# Fitting a helical minibinder to a LytTR domain

How does a small helical protein hold on to a surface where charged and oily groups sit side by side? The site on this target, an HTH LytTR-type domain-containing protein from Bacillales, spans strands and loops that mix glutamates and lysines with aromatic and aliphatic side chains. A binder that covers it displaces water from both kinds of group, and has to make up for what the polar ones lose.

Target sequence: MKANIKIIENLKEESCTFYIHKVTSFILDMVSTLENSSDNYLIVNSTHKSEQEKISCSTIIYLEYLERKIFVYTKENIFEIKSPLYKLQHELPDNFIRISKTIIINIHFLNKFSVKANGNLEALLSNGEKVIVSRKYVSSLKNQLKKHSK

Starting binder sequence: MVDEKNGILTVRFTINGKVYEASGDDLKSVLLKAHKRVLVELQKKGELTDEVFKRLNRIRRMILSGGSSLKEAAEELEEIIEEFFNQ

In silico complex, binder last:
Amino acid sequence: MKANIKIIENLKEESCTFYIHKVTSFILDMVSTLENSSDNYLIVNSTHKSEQEKISCSTIIYLEYLERKIFVYTKENIFEIKSPLYKLQHELPDNFIRISKTIIINIHFLNKFSVKANGNLEALLSNGEKVIVSRKYVSSLKNQLKKHSK
Amino acid sequence: MVDEKNGILTVRFTINGKVYEASGDDLKSVLLKAHKRVLVELQKKGELTDEVFKRLNRIRRMILSGGSSLKEAAEELEEIIEEFFNQ
Repeated sequence: MKANIKIIENLKEESCTFYIHKVTSFILDMVSTLENSSDNYLIVNSTHKSEQEKISCSTIIYLEYLERKIFVYTKENIFEIKSPLYKLQHELPDNFIRISKTIIINIHFLNKFSVKANGNLEALLSNGEKVIVSRKYVSSLKNQLKKHSK
Repeated sequence: MVDEKNGILTVRFTINGKVYEASGDDLKSVLLKAHKRVLVELQKKGELTDEVFKRLNRIRRMILSGGSSLKEAAEELEEIIEEFFNQ
């Protein structure tokens, strides 16, 4: 079997396709590895019950430190984690970018941003919510956006 | 307050002294911020039961859907605010 790697600029979604005569156990193992390695999960708490859930990081729009805990906002639900923001930041995939002392966004849900008069940015997320990128985080955000736009 | 004049929906909510007000292009964003404040304040009061959370989560999904759902979401959020904060 020959393997080729092709880099495509502006690729919206990464994929792998096998051109094979038949499905073997080796191919099934590779598919399983590819699917599991692309998923990152977070253990989160209910905001109102004594239960935990495992959620895919790909569903998280942003996280906010508020009231001594982290609120986790997904499209369908709100969860919480009791942790400092910096500690959770180390566990998140690199598409999660800190934009202030209190907020981490998933750049896959970043629609656009504009410059405010005071040098802050206002970011529009795909859920229609606007969040402020603090001045000291603006350069870091721009660098990370370049990294993920390859 | 939820009001619609000439097809323009305007909201103004007060939650523990903080005002959330918008119309037009800012409406979805302000409704999401007000919803978050209601959730946090109810959690602090110990009144975020499973039933109340389900109401709030439904409202959040309606806000996220946008369009014609925004008026209904605003009205239902106002009902929760009046029930828990203006008694």

The starting design was an 87-residue minibinder that faced the site with two helices. Each mutant was compared with the parent sequence, meaning the best design up to that point. All structures and effects on binding described here came from computation, not experiment.

## L32I

L32I, in the binder's first helix, was predicted to boost binding. Leucine had rested against target E129, whereas isoleucine only grazed it. Elsewhere, binder L39 met target F71, binder F53 reached target I78, and binder R60 formed a salt bridge with E129, while binder contacts with target G128 and the K75 backbone disappeared. The benefit may therefore have come from a small resettling of the whole interface. L32I was carried forward.

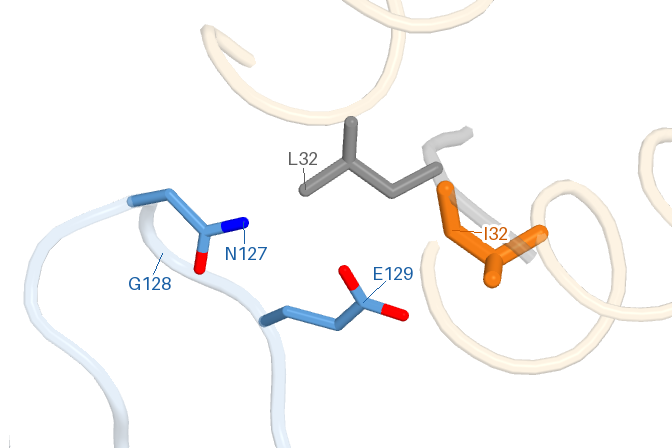
L32I near target N127, G128 and E129, with the old side chain in gray, the new one in orange and target residues in blue. These views use one predicted model apiece and draw its polar contacts as dashes; some don't hold up in repeat predictions, and the text doesn't count them.

## V40N

The V40N mutant underperformed badly in silico. From the first helix, valine had nestled against target L66, E67 and F71, but asparagine kept only E67. Binder K36 also stopped leaning on target E64, and binder F53 left target I78. An amide is costly to strip of water, which probably made it a poor partner for the leucine and phenylalanine here.

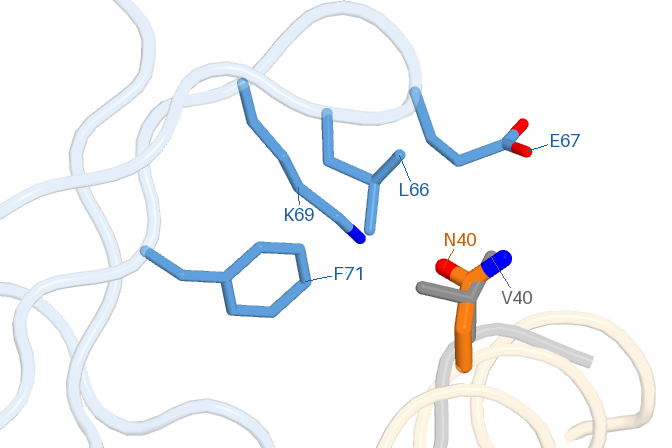
V40N beside target L66, E67, K69 and F71.

## L39G

L39G was predicted to bind far worse than the parent sequence. This first-helix leucine had lain against target F71, and with glycine the binder could not be placed reliably, so the new contacts are unknown. Glycine removes nonpolar surface and tends to destabilize helices, and either effect could have contributed.

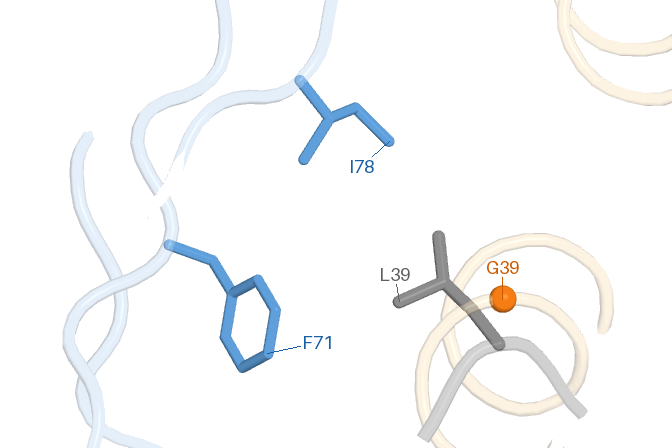
L39G with target F71 and I78.

## F53S

F53S, in the binder's second helix, came out far behind in the prediction. The phenyl ring had spanned target H48, N77 and I78, while serine reached only H48, to which it hydrogen-bonded. Binder L39 picked up I78, and binder N57 switched its hydrogen bond from the target E76 backbone to N77. These new contacts apparently could not replace the ring's broad coverage.

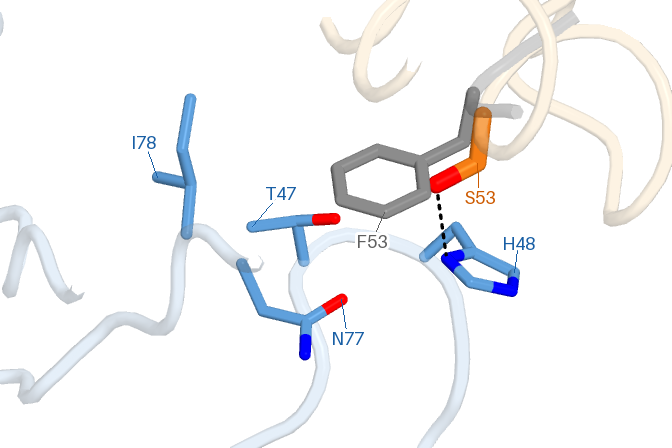
F53S among target T47, H48, N77 and I78.

## N57Y

N57Y left predicted binding about the same. Asparagine, on the second helix, had hydrogen-bonded to the backbone of target E76. Tyrosine bonded to the backbone of target K75, E76 and N77 and lay against E76, N77 and I78. The richer contacts brought no clear advantage, for reasons the structure did not reveal, and the parent sequence kept asparagine.

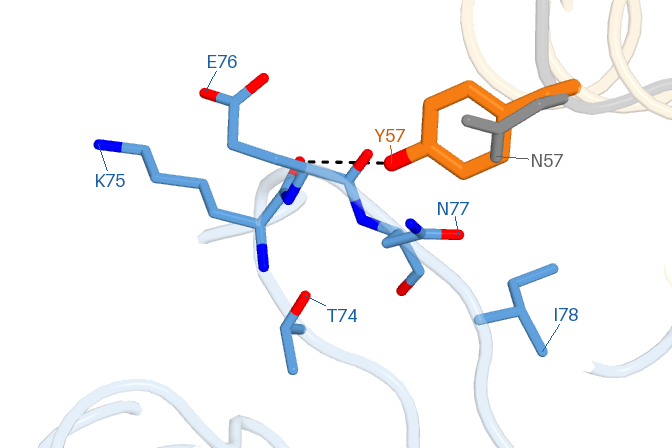
N57Y along the target stretch from T74 to I78.

## F53H

The F53H mutant was inferior by the score. Histidine touched and hydrogen-bonded to target H48 but gave up phenylalanine's contacts with target N77 and I78. Binder N57 again traded the target E76 backbone for N77, and binder K36 and D50 fitted less closely against target E64 and H48, respectively. The setback was milder than with serine, but this smaller, more polar ring seemed an incomplete substitute.

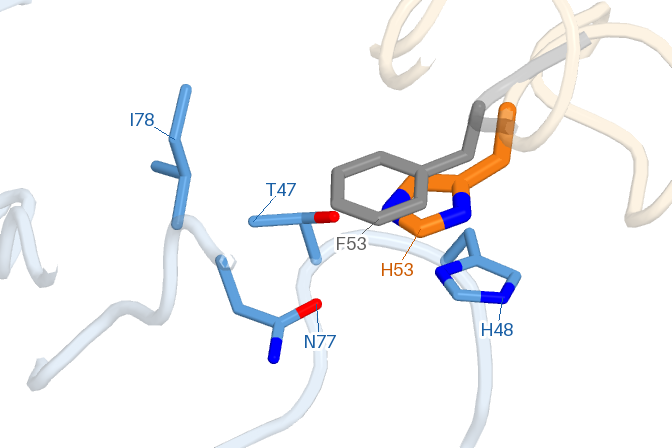
F53H with target T47, H48, N77 and I78.

## D50E

D50E made little difference in silico and was not kept. Like aspartate at this second-helix position, glutamate hydrogen-bonded to target H48, formed a salt bridge with target K49 and rested against both. The target loop appeared able to accept a carboxylate at either length.

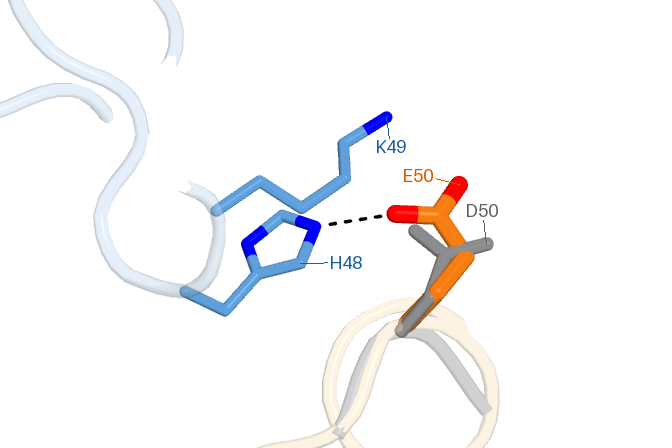
D50E facing target H48 and K49.

## F53I

F53I was predicted to diminish binding sharply. Isoleucine stayed against target H48 but missed N77 and I78. Binder L39 moved into contact with I78, while binder D50 sat less snugly on H48 and binder N57 lost its bond to the target E76 backbone. Hydrophobicity alone was evidently insufficient, perhaps because a short, branched side chain cannot match the reach of a flat ring.

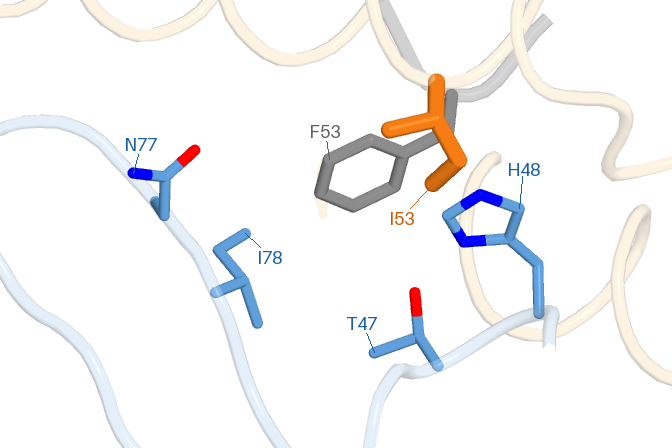
F53I set against target T47, H48, N77 and I78.

## I32Y

I32Y came out roughly level with the parent sequence in the prediction. Where isoleucine had only skimmed target E129, tyrosine covered target N127, G128 and E129 and hydrogen-bonded to the N127 backbone. Binder D26 and S29 also engaged target K130, and binder K44 settled against target E67. However, binder K36 lost its polar links to target Y62 and E129, and binder L39 left target F71. Gains and losses may have canceled, and isoleucine stayed.

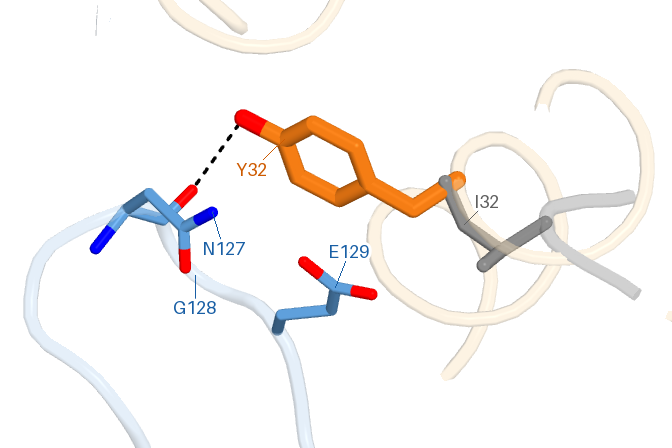
I32Y next to target N127, G128 and E129.

## D50G

The D50G mutant was predicted to bind worse. Glycine kept only a faint touch on target H48, forfeiting aspartate's hydrogen bond there and its salt bridge with target K49. Binder K36 also lay less closely against target E64. Since glutamate had been tolerated, the missing carboxylate was a likely cause, although glycine may also have loosened the helix.

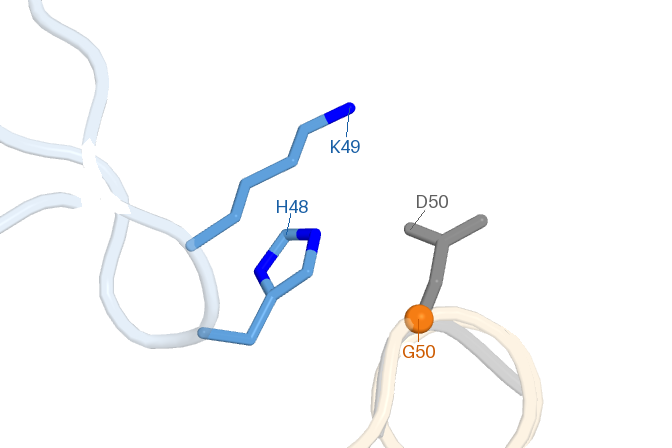
D50G opposite target H48 and K49.

## H35L

H35L outperformed the parent sequence in silico. The first-helix histidine had merely brushed target I78, leucine made no consistent contact with the target, and the salt bridge between binder K36 and target E129 was lost. The contacts thus did not explain the gain. Leucine favors helices and might have steadied the binder itself, but that is conjecture. H35L joined L32I in the parent sequence.

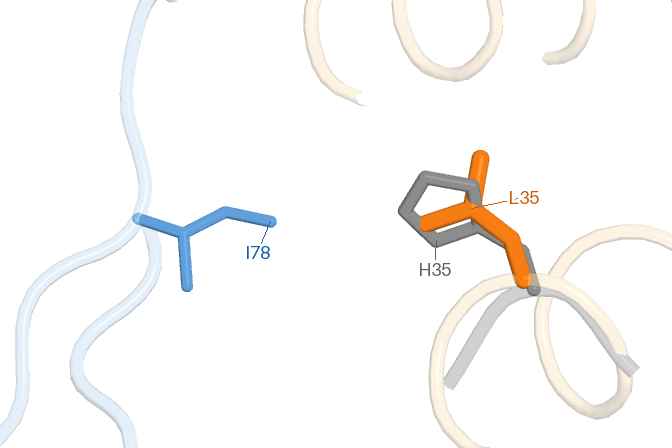
H35L near target I78.

## R37K

With R37K, the score was essentially unchanged, and the mutation was not adopted. Arginine had reached from the first helix to form a salt bridge with target E67, whereas lysine found no lasting partner on the target. That bridge seemed dispensable, possibly because binder K44 also paired with E67.

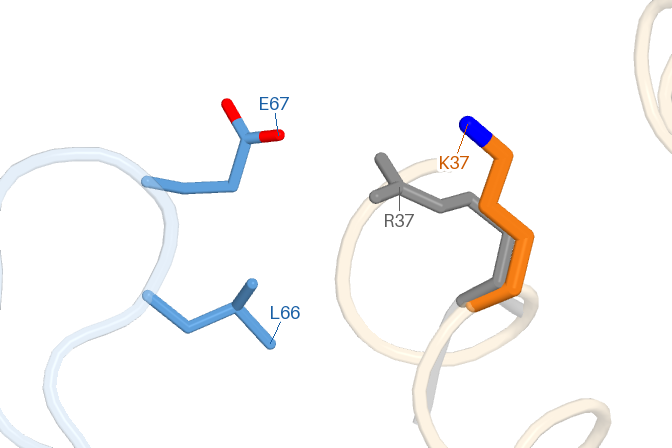
R37K by target L66 and E67.

## K36N

K36N came out behind in the prediction. This first-helix lysine had hydrogen-bonded to target Y62, lain along target E64 and Y73, and formed a salt bridge with E64. Asparagine touched and hydrogen-bonded to Y73 but lost the rest. Binder K28 and S29 gained contacts with target G128 and K130, yet binder D26 came close to the like-charged target E122, binder R60 lost its bridge to target E129, and binder F53 left target T47. Lysine's length and positive charge probably both suited this acidic, aromatic patch.

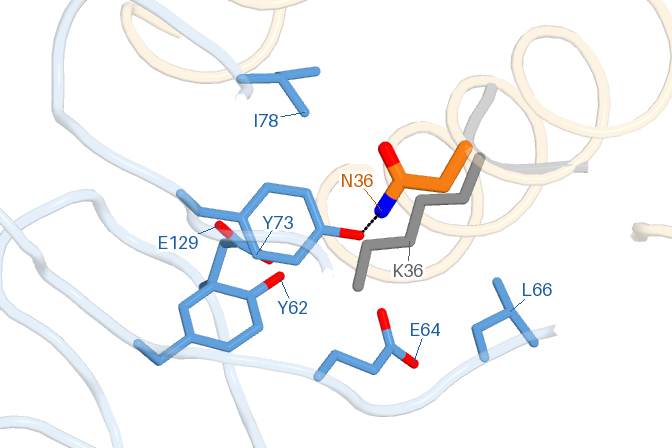
K36N with target Y62, E64, Y73 and E129.

## F53T

F53T was far inferior by the score. In the current parent sequence, phenylalanine covered target T47, H48 and I78, but threonine scarcely reached I78. The first helix was affected too, as binder K36, V40 and Q43 lost contacts with target Y73, F71 and T47, respectively. New contacts, including salt bridges from binder D25 to target K116 and binder K36 to target E129, did not compensate. The ring may have helped to seat both helices.

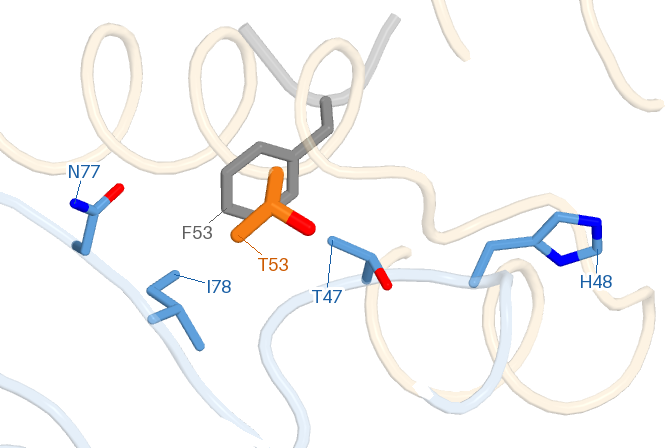
F53T amid target T47, H48, N77 and I78.

## R60Q

A large drop in predicted binding followed R60Q. From the second helix, arginine had lain against target I78, hydrogen-bonded to the target T74 backbone and formed a salt bridge with target E129. The shorter, neutral glutamine retained only the I78 contact. Binder V40 also lost target L66, and binder F53 lost target T47. Arginine's ability to serve a backbone carbonyl and a carboxylate at once was plausibly what mattered.

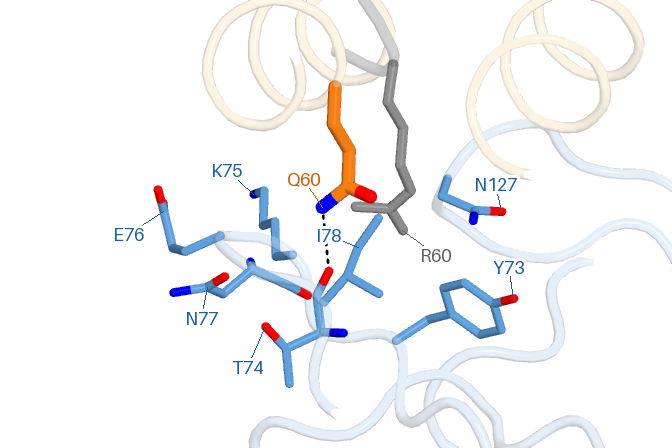
R60Q alongside target T74, N77, I78 and N127.

## F53A

The F53A mutant underperformed in silico. Alanine gave up the ring's hold on target T47 and H48 and made only glancing contact with N77 and I78, while binder L39 took up I78. Lost coverage again offered a likely reason. The penalty was smaller than for serine, isoleucine or threonine, so size alone did not explain the order. Alanine's greater comfort in a helix may have softened the loss.

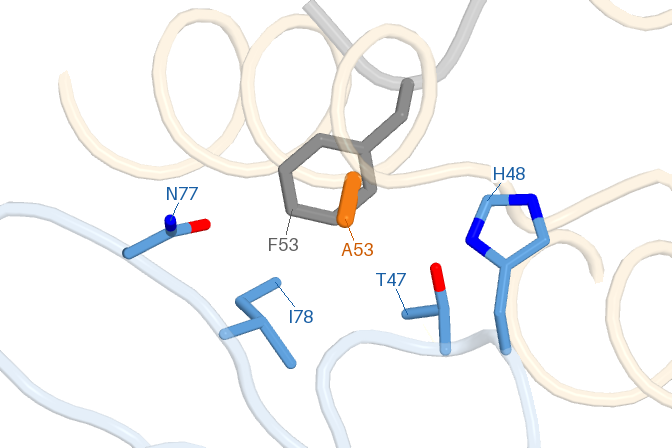
F53A with target T47, H48, N77 and I78.

## The final design

The best design carried L32I/H35L. It was predicted to bind far better than the starting sequence, and its interface was modelled with confidence.

Final binder sequence: MVDEKNGILTVRFTINGKVYEASGDDLKSVLIKALKRVLVELQKKGELTDEVFKRLNRIRRMILSGGSSLKEAAEELEEIIEEFFNQ

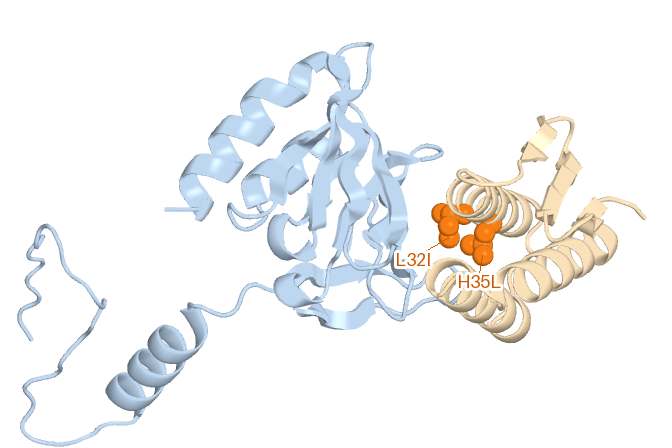
The final complex, with the target in pale blue, the binder in pale orange and the side chains that differ from the start as orange spheres.

## What this target wants

The predictions favored nonpolar contacts supported by well-placed charges. On the binder, that meant L39 and V40 against target F71, with V40 also covering L66, and phenylalanine at position 53 across target T47, H48 and I78. They also favored the long, positive side chains of binder K36, by target Y62, E64 and Y73, and binder R60, between the target T74 backbone and E129. At binder position 50, either acidic residue suited target H48 and K49. Binder Q43, K44, L48 and L64 made contacts too, but were never mutated.

Added contacts did not guarantee an advantage, as tyrosine at binder positions 32 and 57 showed. The modelled gains came from aliphatic side chains at 32 and 35 that hardly met the target. The predictions argued against glycine at binder positions 39 or 50, a polar amide at 40, shorter neutral residues at 36 or 60, and every tested replacement for the phenyl ring at 53.